# Side-chain swaps in a nanobody against a DUF1844 protein

The target was a bacterial DUF1844 domain-containing protein. The site lay across two helical stretches and their neighbouring loops, and the binder was a 126-residue nanobody.

Target sequence: MTESSTPSDADHAASGDLPVTFAHFVVSLGSSALVHLGEVADPSTGKVEKNLPLARNTIDVLSVLKEKTAGNLDDDETRLLDALLFDLRQKYIAASAS

Starting nanobody: EVQLVESGGGLVQPGGSLRLSCAASGFTMYLYRLYWVRQAPGKGLEWVATIIGFGSTTYYVDSVKGRFTISRDNAKKSLYLQMNSLRAEDTAVYYCARALYAPGADPRSIDGFDYRGQGTLVTVSS

Structure prediction before any mutation:
Amino acid sequence: MTESSTPSDADHAASGDLPVTFAHFVVSLGSSALVHLGEVADPSTGKVEKNLPLARNTIDVLSVLKEKTAGNLDDDETRLLDALLFDLRQKYIAASAS
Amino acid sequence: EVQLVESGGGLVQPGGSLRLSCAASGFTMYLYRLYWVRQAPGKGLEWVATIIGFGSTTYYVDSVKGRFTISRDNAKKSLYLQMNSLRAEDTAVYYCARALYAPGADPRSIDGFDYRGQGTLVTVSS
């Protein structure tokens, strides 16, 4: 069931100019994973905090996207998603080792 | 370690050209917006140009449009600023900077930087 309590006419001046492409989507997820890995500060709080379960979850979402989009990505999209997954998985392994 | 190292600054005549380079290391450029900002003597930091690390979308402050071009090469881990038709008011220390990509963030804002280089001086004078 989709909740319809979200903004309506009152938010018509909000930032509706955001690009919506596959690249923008997966980069947004990759950035979130970096924040949860404690690699960079959260842009909204300015603080560095690890949340490894959420980092793992976000990386897993990217892995599912790779699987479900197999054969449907152009070369640039494939290269981007592969590079993100490689980098994030390595960082997750490093953050988990102790 | 994250590093941003600017080079290519110098003394140039008005109307001249200069190309700045920024060597990036220690991070995946794909995840960032990449910036050139500048600080004129005795003044605050001014945003100059932005490029998305995973595409070709660019933004410029009005005073440099048509004269400056930002570009990047992810394979060489480099960011560039081609500056043409230089004016005395372009004299400044130029910095490259990064901000983590966030879809709702203003690409023209300097508030989101988490790293900035040491800068390279550009002097436009006869």

Every structure here was predicted, and every binding outcome was inferred from those structures without any measurement. Residues are numbered sequentially along each chain, not by an antibody scheme.

At the start, the binder's CDR1 loop reached both helical stretches, while F54 of CDR2 rested on target A23, H24, V27 and L80. CDR3 extended from target V27 to the loop carrying V40 and P43. Each variant was made from, and compared with, the best design so far, called the baseline.

## The helical face

Our model suggested that G55->D, in CDR2, enhanced recognition of the target. Glycine had made no steady contact, whereas aspartate grazed target H24, a possible polar partner. The pose also shifted, bringing binder Y32 against target L34 and breaking hydrogen bonds to target D87 and S31, so that light touch may not explain the gain. D55 was carried forward.

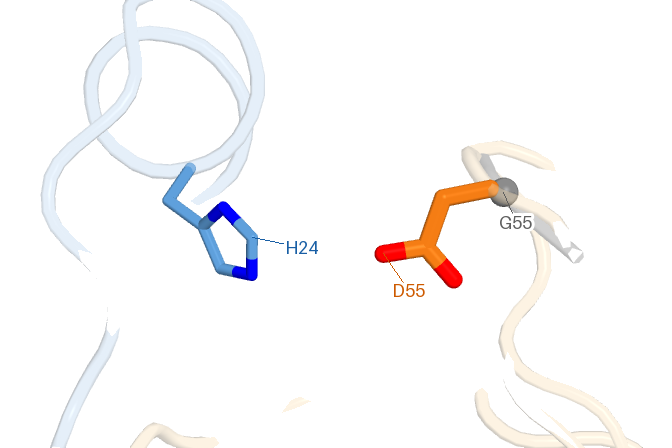
G55->D near target H24, with the old binder laid onto the new pose, the old side chain gray, the new one orange and target residues blue. Only one of the repeated predictions is pictured each time, with dashes for its possible hydrogen bonds; the text goes by what most predictions agree on, which may be fewer bonds.

By the model's reckoning, the Y30->F variant was a weaker binder than the baseline. Without its hydroxyl, this CDR1 ring kept target L80 and A83 and added L84, and a shifted pose restored the hydrogen bonds to target D87 and S31. These added contacts did not explain the decline. Y30 stayed.

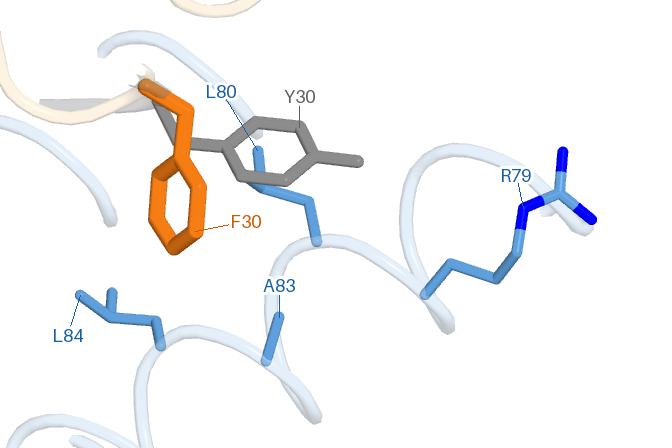
Y30->F beside target R79, L80, A83 and L84.

Once Y101->F and F113->L were introduced into CDR3, the nanobody was predicted to bind more tightly. F101 kept the tyrosine's contacts with target H24 and V27, reached L18 and made a backbone hydrogen bond to S31. As the pose moved, binder I52 and T57 also met target L18. A ring without a hydroxyl plausibly suited that nonpolar patch. Position 113 made no steady contact before or after, but its share could not be separated. Both swaps entered the baseline.

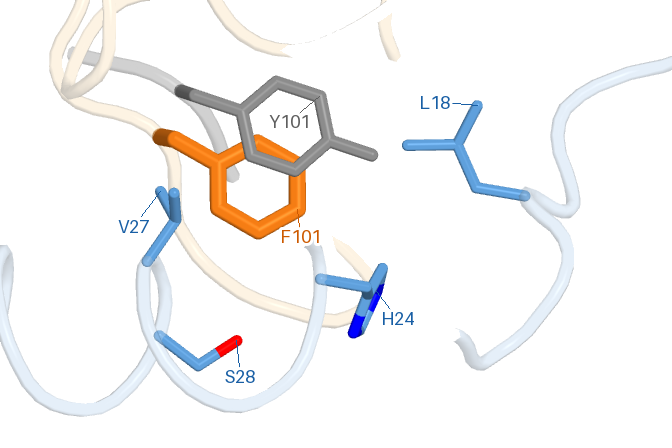
Y101->F among target L18, H24, V27 and S28.

## Where helix meets loop

Introduced together, Y32->H and L100->Q gave a predicted affinity that was severely compromised. In CDR3, L100 had nestled against target S31, V40 and P43, while Y32 of CDR1 had brushed target L34 and V40. The variant could not be placed reliably and was dropped. More polar side chains probably suited this largely hydrophobic corner poorly.

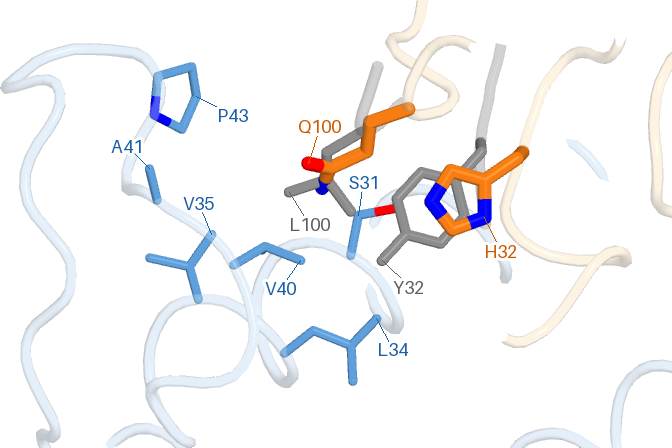
L100->Q and Y32->H with target S31, L34, V35, V40, A41 and P43.

The pair F54->M and D114->N was predicted to be highly detrimental to binding. Binder F54 had covered target A23, H24 and V27, whereas D114 of CDR3 had only skimmed target V40. No trustworthy pose emerged, and the baseline stood. Trading a flat, rigid ring for a flexible chain may have loosened the packing, though the lost charge could also have mattered.

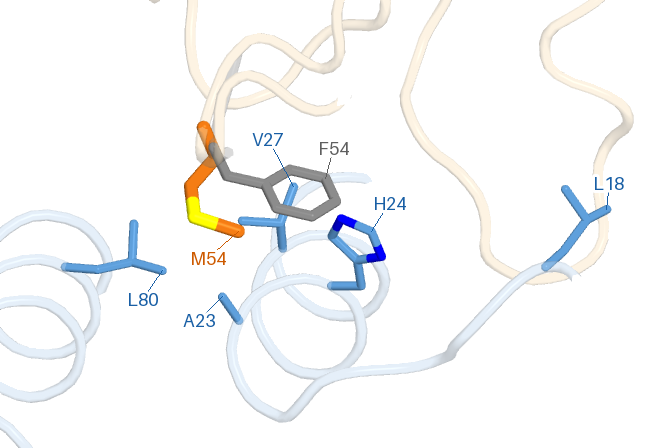
F54->M near target L18, A23, H24, V27 and L80.

Our model suggested that F54->L with L100->E greatly hindered recognition. These swaps disturbed two patches at once, around target H24 and V40, and left the binder's position uncertain. Leucine offers less surface than phenylalanine, and burying a glutamate against valine and proline is costly. Either could have been responsible, and neither was kept.

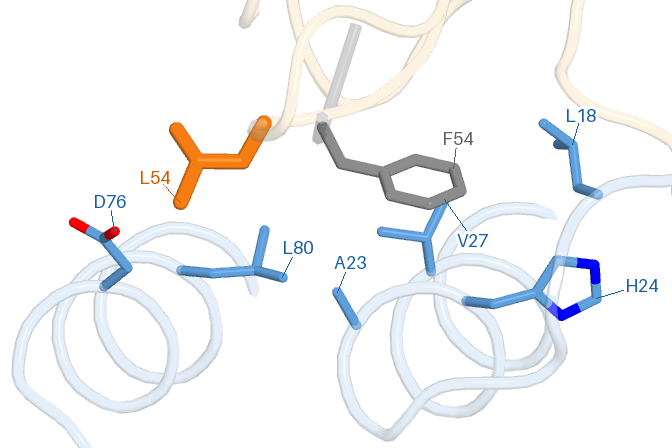
F54->L, laid onto the earlier design's pose, near target A23, H24, V27 and L80.

The A102->P variant was, by the model's reckoning, a weaker binder than the baseline. Proline pressed against target P43, which alanine had scarcely reached, but the neighbouring binder P103 lost target S28. Two consecutive prolines may have stiffened CDR3 into a less suitable shape, and A102 was retained.

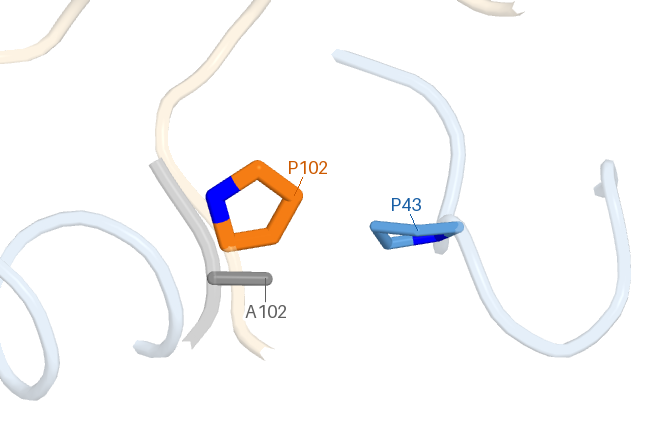
A102->P next to target P43.

With P103->S and R108->T in CDR3, the nanobody became a weaker binder in the prediction. P103 had leaned on target S28, and R108 had lightly touched target A13, S15 and G16; neither replacement held a steady contact. In the shifted pose, binder I52 left target L18 and binder F101 lost its hydrogen bond to target S31. The original residues, which stayed, may have helped position the loop.

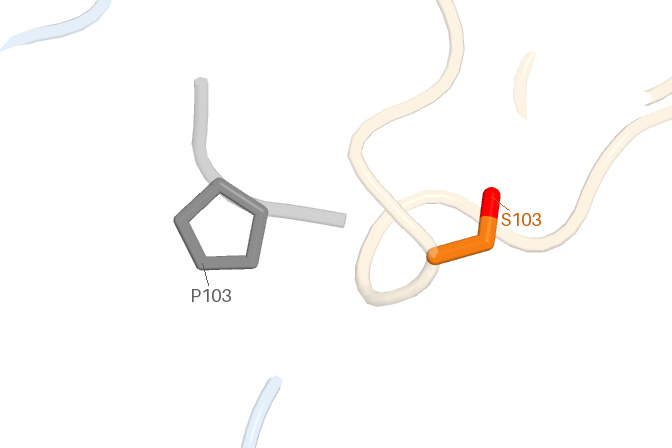
P103->S, with the old binder laid onto the new pose and no target residue close enough to draw.

Combining L100->Q and P103->T gave a computed affinity that was badly compromised. The old side chains had covered target S31, V40 and P43, and S28, respectively; the new ones had no dependable placement and were discarded. This repeated the pattern seen with polar residues at binder position 100, although each had come with another swap.

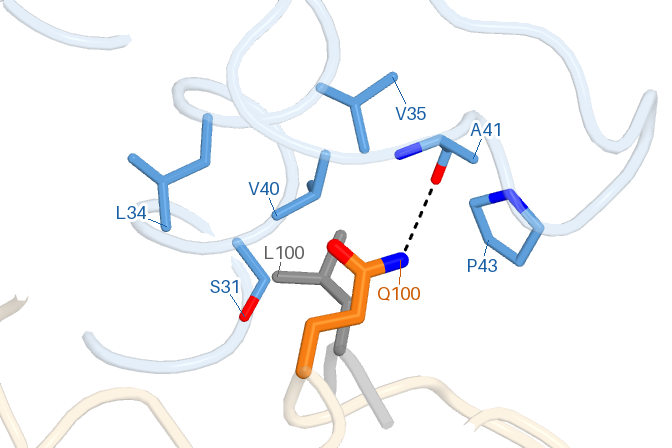
L100->Q facing target S31, L34, V35, V40, A41 and P43.

## Across the helices and beside target L18

Applied to the baseline, L31->Y and F54->Y were predicted to be roughly neutral for binding. In CDR1, Y31 kept the leucine's contacts with target G30 and L84, added L34, D87 and L88, and hydrogen-bonded to D87. Binder Y54 preserved the old ring's contacts and reached target L80. The wider footprint brought no clear advantage, so the baseline was unchanged.

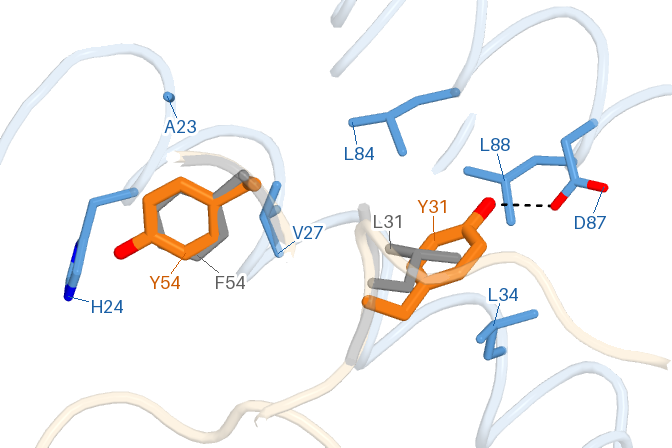
L31->Y and F54->Y with target A23, H24, V27, L34, L84, D87 and L88.

Our model suggested that I52->F with F101->I strongly hindered recognition. I101 retained target V27 and the backbone hydrogen bond to S31 but gave up L18 and H24. In the altered pose, F52 of CDR2 lay against target H24 instead of L18. A branched isoleucine probably could not span the patch as a ring had, though the added bulk at position 52 may also have hurt. Both were set aside.

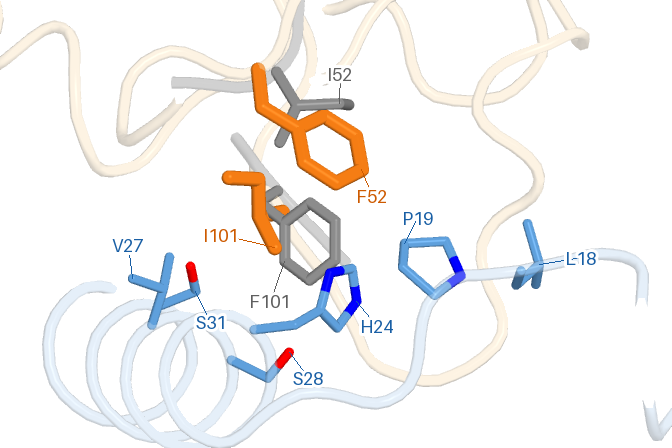
F101->I and I52->F among target L18, P19, H24, V27, S28 and S31.

By the model's reckoning, L31->Y alone made a weaker binder than the baseline and was not adopted. Tyrosine again added target L34 and a hydrogen bond to D87, but binder I52, T57 and F101 all lost target L18. A local gain thus seemed to carry a distant cost. Comparison with the earlier pair suggested that F54->Y had offset the penalty there.

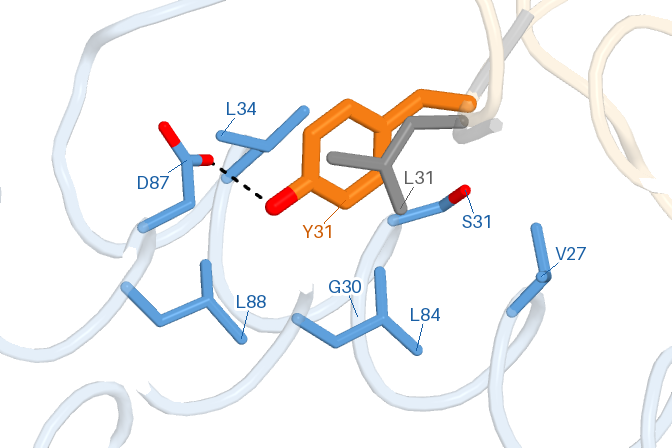
L31->Y amid target V27, G30, L34, L84, D87 and L88.

## The surface around target L34 and V40

Once Y32->F and S56->D were introduced, the nanobody was modelled as a tighter binder. F32 settled against target L34 and V40, which tyrosine had only grazed, and binder T28 met target D87, although binder P103 left target S28. Removing the hydroxyl plausibly let the ring sit closer to these aliphatic side chains. Position 56 in CDR2 had no steady contact either way, but an indirect contribution remained possible. Both swaps were carried forward.

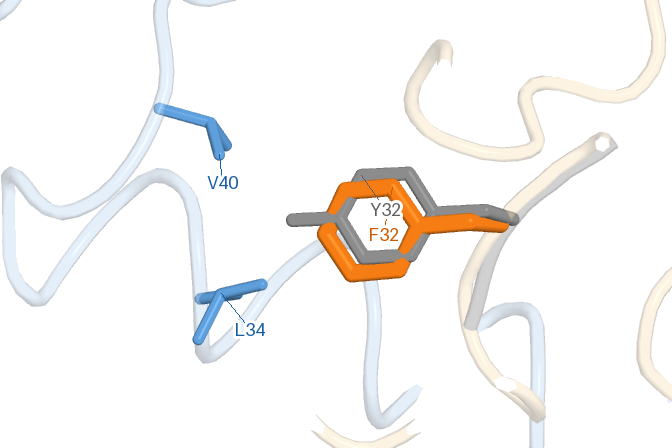
Y32->F beside target L34 and V40.

Introduced into this new baseline, Y59->F and L100->Y gave a sharply reduced predicted affinity. F59 in CDR2 made firmer contact with target L18, while binder Y100 kept target S31, V40 and P43 and added V35. The contacts did not account for so large a loss, though tyrosine may have been too bulky for the leucine's niche. Neither swap was kept.

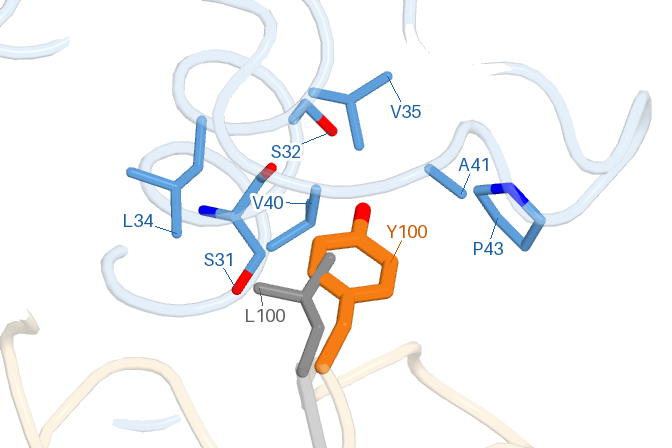
L100->Y with target S31, V35, V40 and P43 among its neighbours.

Together, F101->Y and A102->Q were predicted to be about neutral for binding. Q102 touched target P43 as alanine had. Y101 held target H24 and V27 but lost L18 and the hydrogen bond to S31, and the shifted pose drew binder I52 and T57 off target L18. These losses left the even outcome unexplained, and suggested that L18 contact was not indispensable. The baseline stood.

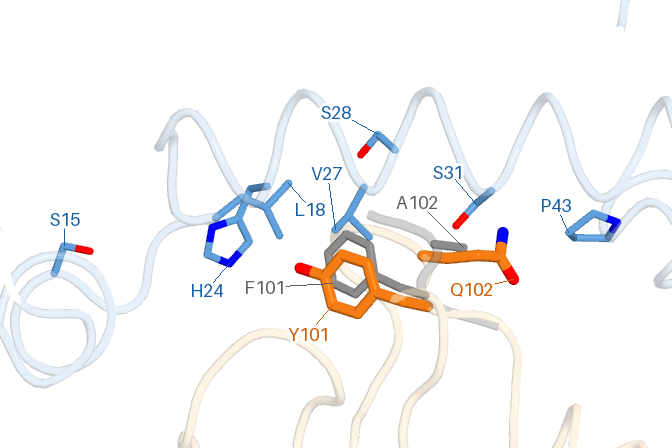
F101->Y and A102->Q near target L18, H24, V27, S31 and P43.

Our model suggested that F32->Y with G53->A severely hindered recognition. The restored tyrosine kept target L34 but lost V40, while binder T28 gained a hydrogen bond to target D87. Position 53 had no steady target contact in either form, yet an added methyl group could have strained the CDR2 turn. The two effects could not be separated, and both swaps were dropped.

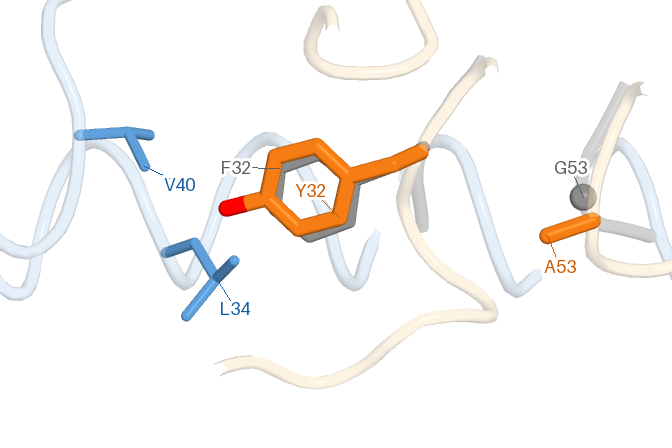
F32->Y and G53->A with target L34 and V40.

The variant carrying Y30->F and L100->S was, by the model's reckoning, a far weaker binder than the baseline. F30 again added target L84, but S100 kept only a faint contact with target V40. The pose moved, and binder L31 lost target V27 and G30. New hydrogen bonds from binder T28 to target D87 and K91 apparently could not replace the lost nonpolar packing. Neither swap was retained.

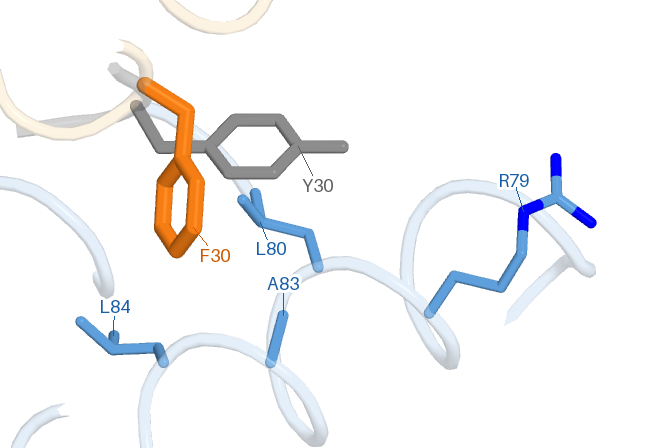
Y30->F alongside target R79, L80, A83 and L84.

Once L31->N and D106->W were introduced, the nanobody was expected to bind far more weakly. Binder L31 had bridged the helices through target V27, G30, L34 and L84, while D106 of CDR3 had just reached target A13 and A14. The model found no reliable arrangement, and the pair was rejected. A polar amide in that hydrophobic seam was a plausible cause, as was the large tryptophan at the rim.

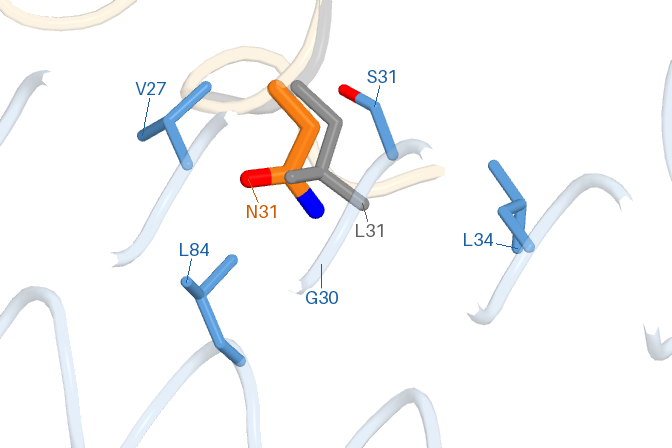
L31->N, laid onto the earlier design's pose, among target V27, G30, S31, L34 and L84.

## The whole interface

The best design overall carried Y32->F, G55->D, S56->D, Y101->F and F113->L. It was predicted to bind far better than the start, with moderate confidence in its modelled interface.

Final nanobody: EVQLVESGGGLVQPGGSLRLSCAASGFTMYLFRLYWVRQAPGKGLEWVATIIGFDDTTYYVDSVKGRFTISRDNAKKSLYLQMNSLRAEDTAVYYCARALFAPGADPRSIDGLDYRGQGTLVTVSS

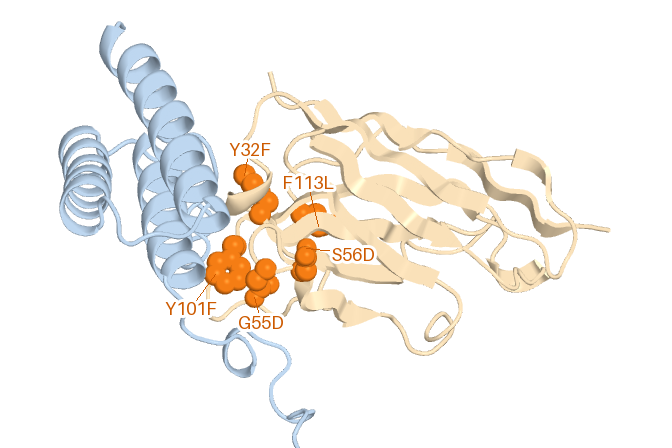
The final complex, with the target pale blue, the binder pale orange and side chains that differ from the start as orange spheres.

The predictions favored a binder that covered this target with well-fitted nonpolar side chains. Leucine suited binder position 31, between the helices, and position 100, against target S31, V40 and P43. Aromatic rings suited binder positions 54 and 101, around target H24 and V27, where tyrosine was tolerated in particular pairings. Phenylalanine was favored at 101 and at 32, the latter facing target L34 and V40, although each arrived with a second swap. At the edges, the predictions preferred binder Y30 over phenylalanine beside target L80 and A83, and A102 over proline, while binder I52 and T57 covered target L18.

They disfavored variants with polar, charged or bulkier residues at binder position 100, nonaromatic residues at 54 or 101, and asparagine or a lone tyrosine swap at 31, with most of that evidence coming from paired swaps. Extra contacts and hydrogen bonds were a poor guide to predicted binding, especially when they came at the expense of existing hydrophobic packing.